The target was a STAS domain-containing protein from Paraconexibacter antarcticus, possibly a single domain of the full protein. Its site combined a largely nonpolar helical surface with loops bearing acidic side chains. All structures and outcomes were computed rather than measured, so any statement about binding is a prediction from a modeled interface.

Target sequence: MRPGEFRTDLEKFDARTHVLRCFGELDITSMLMCRQAVMQVTAPCLVLDLRELSFLDSSGIAVLLIAQRRHRGGRLATCVSPGGRVARILALAGLEPALGVSPSIAGALAALSPADGTPHPADLDLPPA

Starting binder sequence: MPSLQEQARERNRRMLERATPTTGEELIRVARASGLSEEQIAVLVPILLAGAAHTWRKLAAEQ

Predicted starting complex, target first:
Amino acid sequence: MRPGEFRTDLEKFDARTHVLRCFGELDITSMLMCRQAVMQVTAPCLVLDLRELSFLDSSGIAVLLIAQRRHRGGRLATCVSPGGRVARILALAGLEPALGVSPSIAGALAALSPADGTPHPADLDLPPA
Amino acid sequence: MPSLQEQARERNRRMLERATPTTGEELIRVARASGLSEEQIAVLVPILLAGAAHTWRKLAAEQ
Repeated sequence: MRPGEFRTDLEKFDARTHVLRCFGELDITSMLMCRQAVMQVTAPCLVLDLRELSFLDSSGIAVLLIAQRRHRGGRLATCVSPGGRVARILALAGLEPALGVSPSIAGALAALSPADGTPHPADLDLPPA
Repeated sequence: MPSLQEQARERNRRMLERATPTTGEELIRVARASGLSEEQIAVLVPILLAGAAHTWRKLAAEQ
């Protein structure tokens, strides 16, 4: 695998919660792929697992915010490696509360609010690549 | 006639130049809709610019 090649993996943890794992670099060249993966989530709750993400910039942050709007009301949690670049970028931008940041999947799952149904509609689009 | 590598690098450079202003506008719009403060939004702009520079260096290294 080339360093920095972006990919995702979607796990249907249970009927109400999906886990979307992101790998590689999330930037202007990969943001649309990531957005497409987010839009395919059908569960009301989502955990974004970013522990294997090696790079994140504001292009990627826009996708994370779209995910947050789709899973608002405490229905999004985000797992990052403590002390890593992604964790530092999210802290610098002040996004830890909005994204429900946790150092582990178990912590992220525990932080989710109960929910049924489907994700909220996304009101915002990203530009094409 | 430029080589295939040179053509690919030039296409990638043009794509980045065209995408960054539009991405900045979309980022600000998404951030406001998500309830971020103007102080938080102001932090996102330099992160976007640094990210574009990183991506450009990555694409150039594929020469």

The 63-residue minibinder presented two helices joined by a loop. The first lay against target Ile28, Ala62, Leu65 and Ile66, while the second ran from target Leu92 past Ser58 to the acidic Glu25 and Asp27. Each mutant was compared with the parent, the best design up to that point. Substitutions always refer to the binder.

Thr55Trp was strongly disfavored by the calculation. The threonine, in the second helix, had hydrogen-bonded to target Asp27 and packed against target Ile28. The mutant could not be placed reliably on the target, suggesting that an indole was too bulky here.

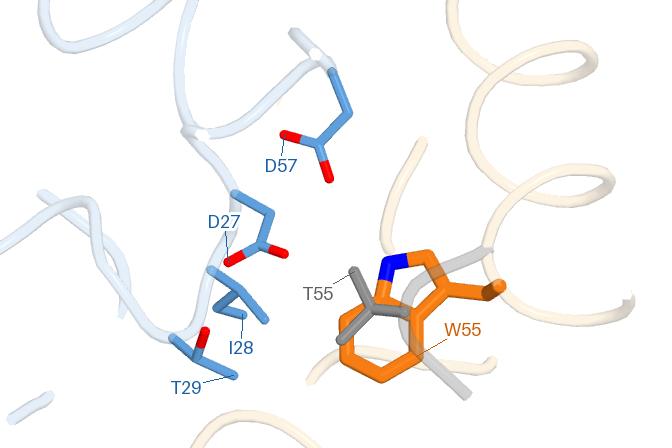
Thr55Trp near target Asp27, Ile28 and Thr29, with the old side chain in gray, the new one in orange and target residues in blue. Each close-up shows one of several predicted models, with close polar atoms joined by dashes; a bond that most other predictions lack is treated as absent in the text.

The calculation favored Leu27Val, which became the parent. In the first helix, valine lay against target Ser58 and Ala62 just as leucine had, while binder Arg29 lost touch with target Leu124. These contacts did not explain the gain.

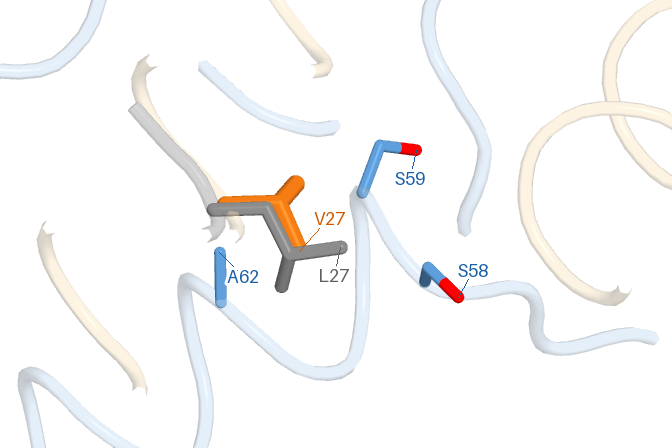
Leu27Val beside target Ser58, Ser59 and Ala62.

Glu26Ile/Ala31Phe/His54Met was heavily disfavored and gave no dependable binding arrangement. In the parent, binder Glu26 had rested on target Pro127, Ala31 had grazed target Leu65, and His54 had hydrogen-bonded to target Glu25. Crowding by phenylalanine and loss of the hydrogen bond were plausible but inseparable causes.

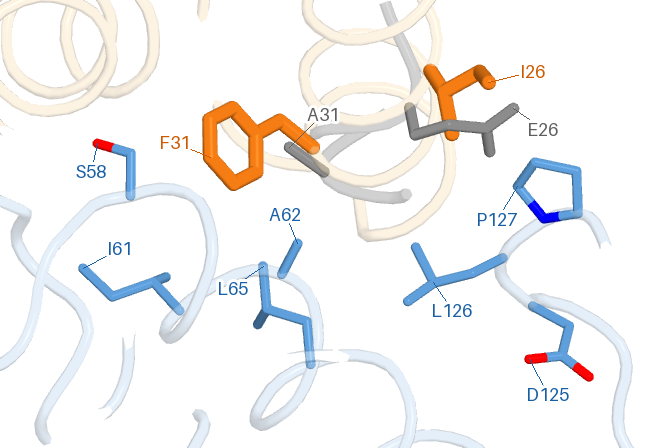
Ala31Phe and Glu26Ile, with target Ala62, Leu65 and Pro127.

Pro21Arg was favored and carried forward. Neither residue made lasting contact with the target. Proline lacks the amide hydrogen needed for regular helical bonding, so its removal may have steadied the first helix.

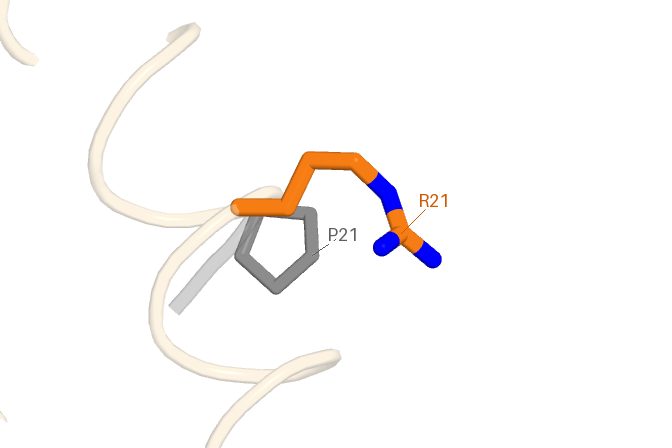
Pro21Arg, with no target residue near enough to be drawn.

For Leu48Thr, the calculation was sharply unfavorable. This second-helix leucine had packed on target Ser58 and hydrogen-bonded to it through the backbone. Threonine still formed a hydrogen bond but lost the packing. Binder Leu44 also lost its backbone bond to that serine, and Ile47 left target Ile89. A short polar residue apparently seated the helix less well.

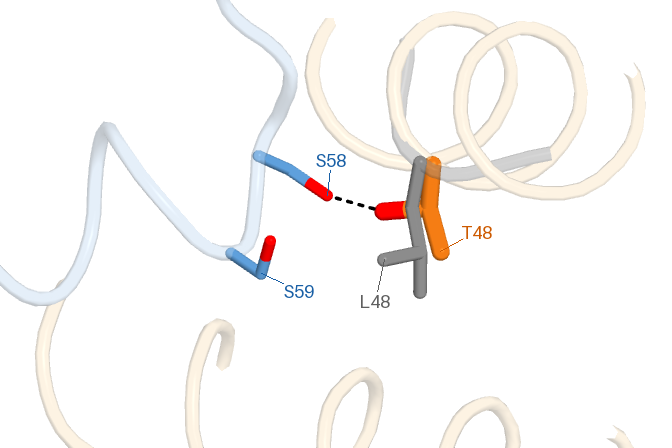
Leu48Thr next to target Ser58 and Ser59.

Leu36Tyr, in the connecting loop, was strongly disfavored. Leucine had spanned target Leu65 and Leu95, whereas tyrosine touched only Leu95. Binder Ser34 withdrew from target Leu65 and Arg69, and Gln40 lost its hydrogen bond to the backbone of target Gly94, suggesting that the rigid ring displaced the loop.

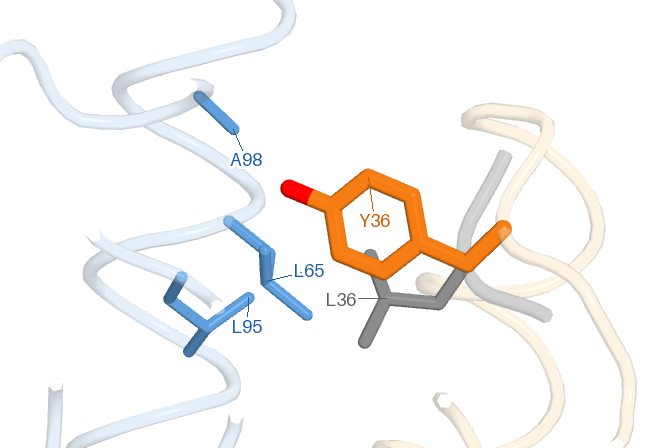
Leu36Tyr with target Leu65, Leu95 and Ala98.

The calculation weighed heavily against Gly51His. The glycine had brought the second helix just within reach of target Phe55 and Asp57. With histidine, no convincing complex emerged, probably because there was no room for a ring.

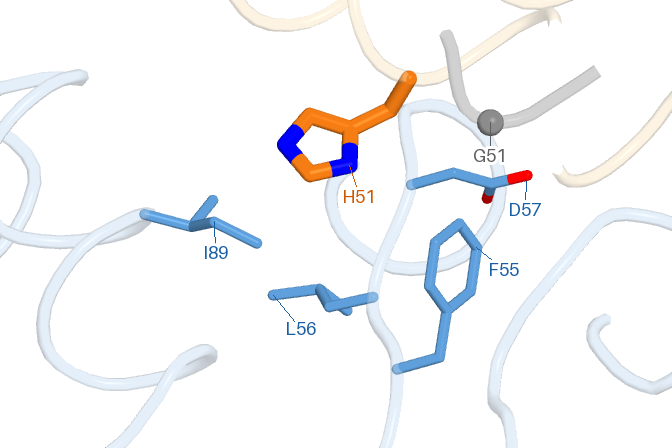
Gly51His near target Phe55, Asp57 and Ile89.

Val27Leu/Val43Ile was favored and replaced the parent. The restored leucine touched target Ala62 but not Ser58. In the second helix, isoleucine kept valine's contacts with target Leu92 and Ala93, while binder Ile47 left Leu92 and Leu48 reached target Ser59. The extra carbon at position 43 may have filled that nonpolar patch better, although neither substitution was tested alone in this parent.

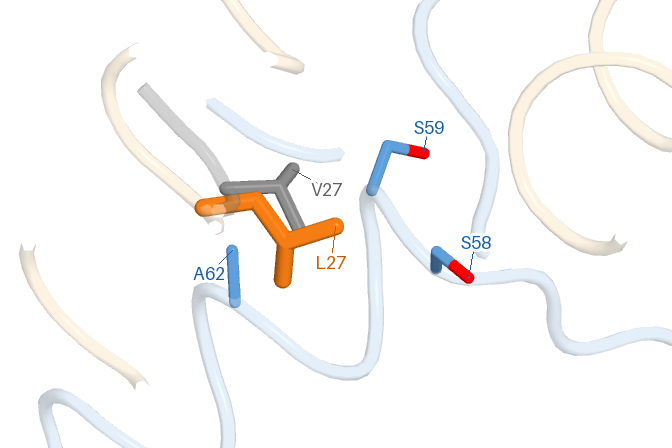
Val27Leu beside target Ser58, Ser59 and Ala62.

Leu27Ala/Lys58Thr/Glu62Asp was disfavored by a wide margin, and its placement on the target was uncertain. Binder Leu27 had packed on target Ala62, Lys58 had formed salt bridges with target Glu25 and Asp27, and Glu62 had paired with target Arg2. All three side chains were shortened and the lysine's charge was removed, so no single cause could be assigned.

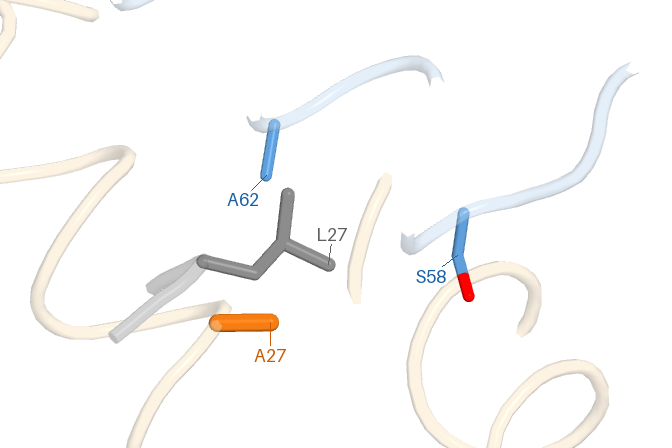
Leu27Ala with target Ser58 and Ala62.

Ala31Met was strongly disfavored by the calculation. Alanine had only brushed target Leu65, and methionine added merely a glancing contact with target Ser58. Despite some new packing elsewhere, binder Ala33 lost its backbone hydrogen bond to target Arg69, and Leu16 and Ile47 left target Ile28 and Ser58, respectively. Together with the phenylalanine mutant, this suggested little room at position 31.

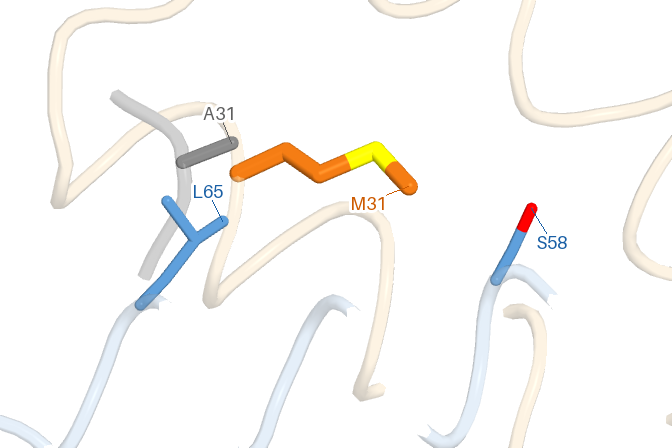
Ala31Met near target Ser58 and Leu65.

The calculation came out firmly against Thr20Trp/Glu26Val/Thr55Arg. Tryptophan, like threonine, only skimmed target Ile28, and valine added target Pro127 to an existing contact with Leu126. Arginine formed salt bridges with target Glu25 and Asp27 but exchanged target Ile28 for Thr29, while binder Lys58 lost its bridge to Asp27. The new charge may have competed with the lysine, though its effect was not isolated.

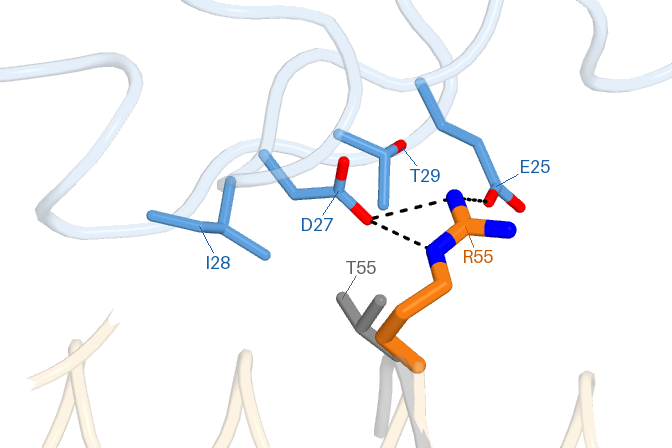
Thr55Arg among target Glu25, Asp27, Ile28 and Thr29.

Thr22Ser was neither favored nor disfavored, and the parent was kept. This first-helix position had no persistent target contact with either residue, consistent with a dispensable methyl group.

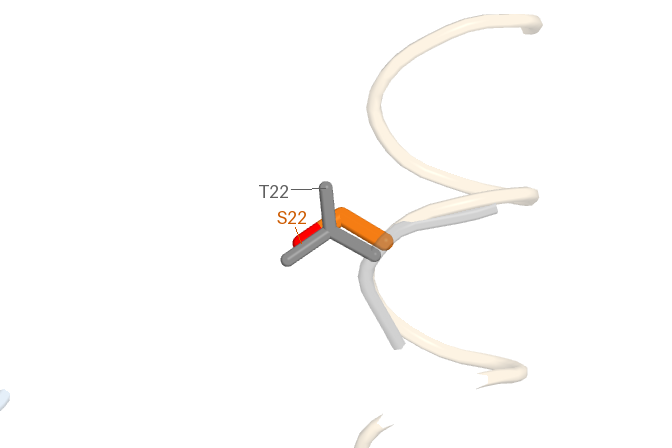
Thr22Ser, with no target residue close enough to appear.

Thr22Ser/His54Arg/Ala60Asp was favored by the calculation and became the parent. Arginine turned the histidine's hydrogen bond with target Glu25 into a salt bridge and still packed on target Phe55. Binder positions 22 and 60 remained off the interface. Binder Val30 gained target Arg69 and Leu44 gained target Ala93, while Thr55 lost its hydrogen bond to target Asp27. As Thr22Ser alone had been neutral, charge pairing by arginine was a plausible explanation, but Ala60Asp could also have contributed.

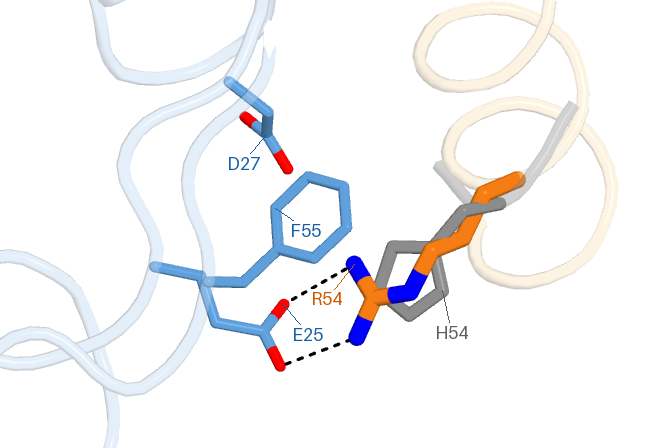
His54Arg with target Glu25, Asp27 and Phe55.

The calculation was essentially indifferent to Gln5Arg, which was not retained. Neither side chain, early in the first helix, engaged the target steadily, and the loss of binder Val30 packing on target Arg69 had no evident cost.

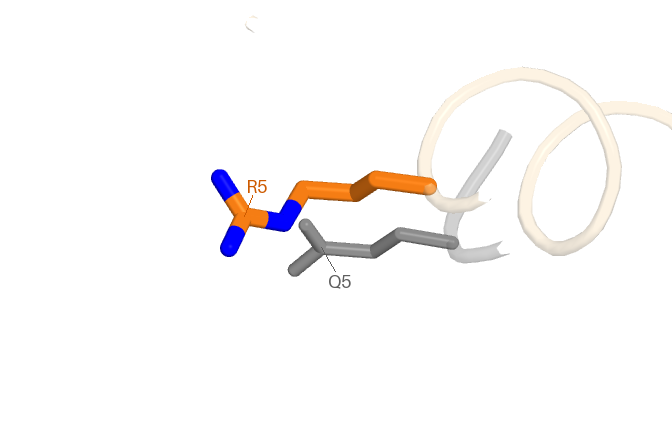
Gln5Arg, with no target residue within drawing range.

Leu48Phe/Leu59Met was disfavored. Phenylalanine preserved the backbone bond and packing at target Ser58 but lost target Ser59, and binder position 59 stayed off the interface. The first helix rearranged its contacts, with binder Leu16 and Ala19 leaving target Ile28 and Thr23 reaching it. The ring may have fitted less well than leucine, although the methionine could not be ruled out.

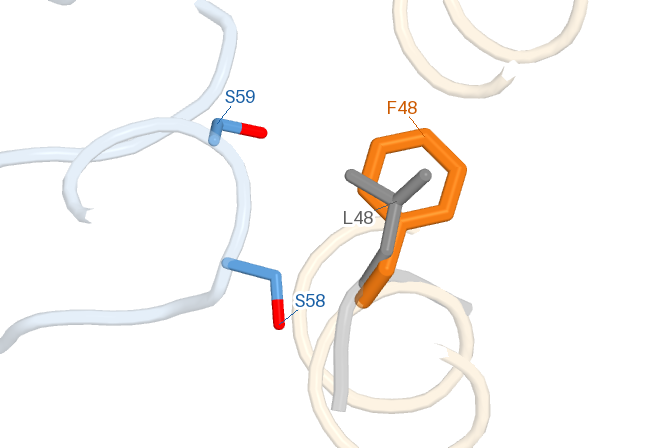
Leu48Phe against target Ser58 and Ser59.

Thr23Gln was heavily disfavored. Glutamine touched target Met31 and Ser59, as threonine had, but binder Leu16 and Ala19 lost target Ile28, and Val30 lost target Ala62. The longer side chain may have shifted the first helix, a change that new packing by binder Leu27 and Ser34 apparently failed to offset.

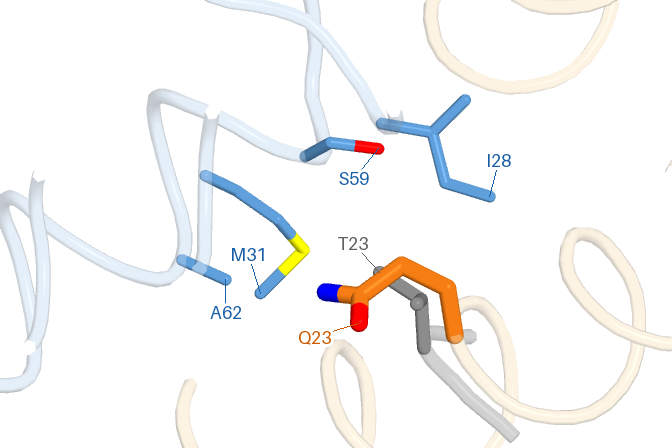
Thr23Gln among target Ile28, Met31, Ser59 and Ala62.

In this parent, Thr55Trp was strongly disfavored by the calculation. Tryptophan lay on target Thr29 instead of Ile28, and binder Leu16, Val30 and Leu44 lost target Ile28, Arg69 and Ala93, respectively. Since the threonine no longer hydrogen-bonded to target Asp27, size and fit were the likelier explanation.

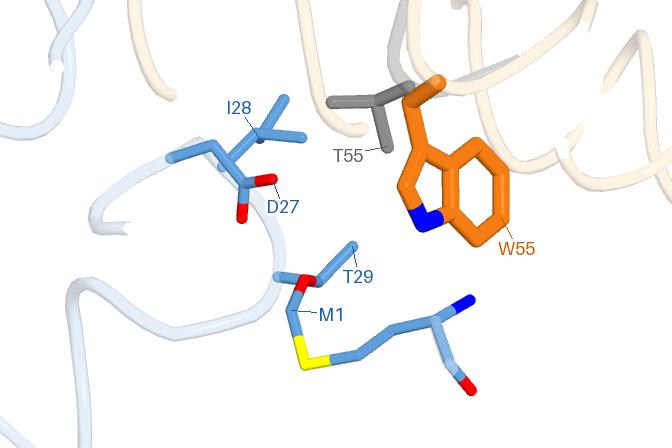
Thr55Trp near target Asp27, Ile28 and Thr29.

The best design was therefore the Thr22Ser/His54Arg/Ala60Asp mutant, which also carried Pro21Arg and Val43Ile. The calculation favored it greatly over the starting binder and predicted its interface with confidence.

Final binder sequence: MPSLQEQARERNRRMLERATRSTGEELIRVARASGLSEEQIAILVPILLAGAARTWRKLDAEQ

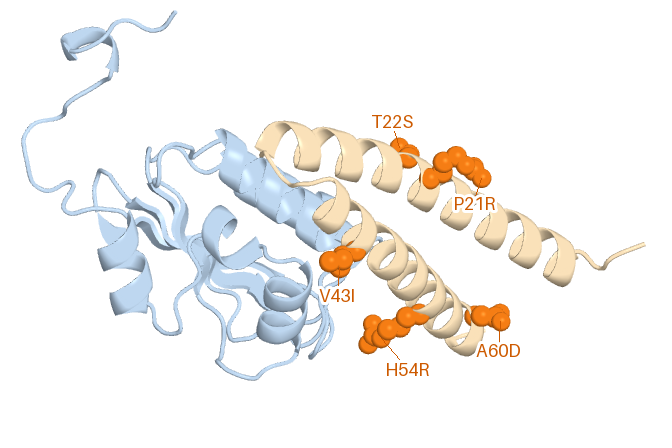
The final complex, with the target in pale blue, the binder in pale orange and side chains that differ from the start as orange spheres.

Overall, the predictions favored aliphatic side chains over the target's helical surface: binder Val30 on target Ala62, Leu65 and Ile66, Leu36 on target Leu65 and Leu95, and Ile43 on target Leu92 and Ala93. Binder position 27 accepted valine or leucine. Binder Leu44, Ile47 and Leu48 gathered around target Ser58, with Leu44 and Leu48 bonding to it through their backbones. At the polar margins, the favored design paired binder Arg54 with target Glu25, Lys58 with target Glu25 and Asp27, and Glu26 with target Arg35, while binder Ala33 and Gln40 hydrogen-bonded to target Arg69 and the backbone of target Ala93 and Gly94, respectively.

The predictions also favored keeping binder Thr23, Ala31, Gly51 and Thr55 small, and replacing the proline within the first helix. They argued against bulk at those four positions, tyrosine at binder position 36, and a short polar residue, or possibly an aromatic one, at binder position 48.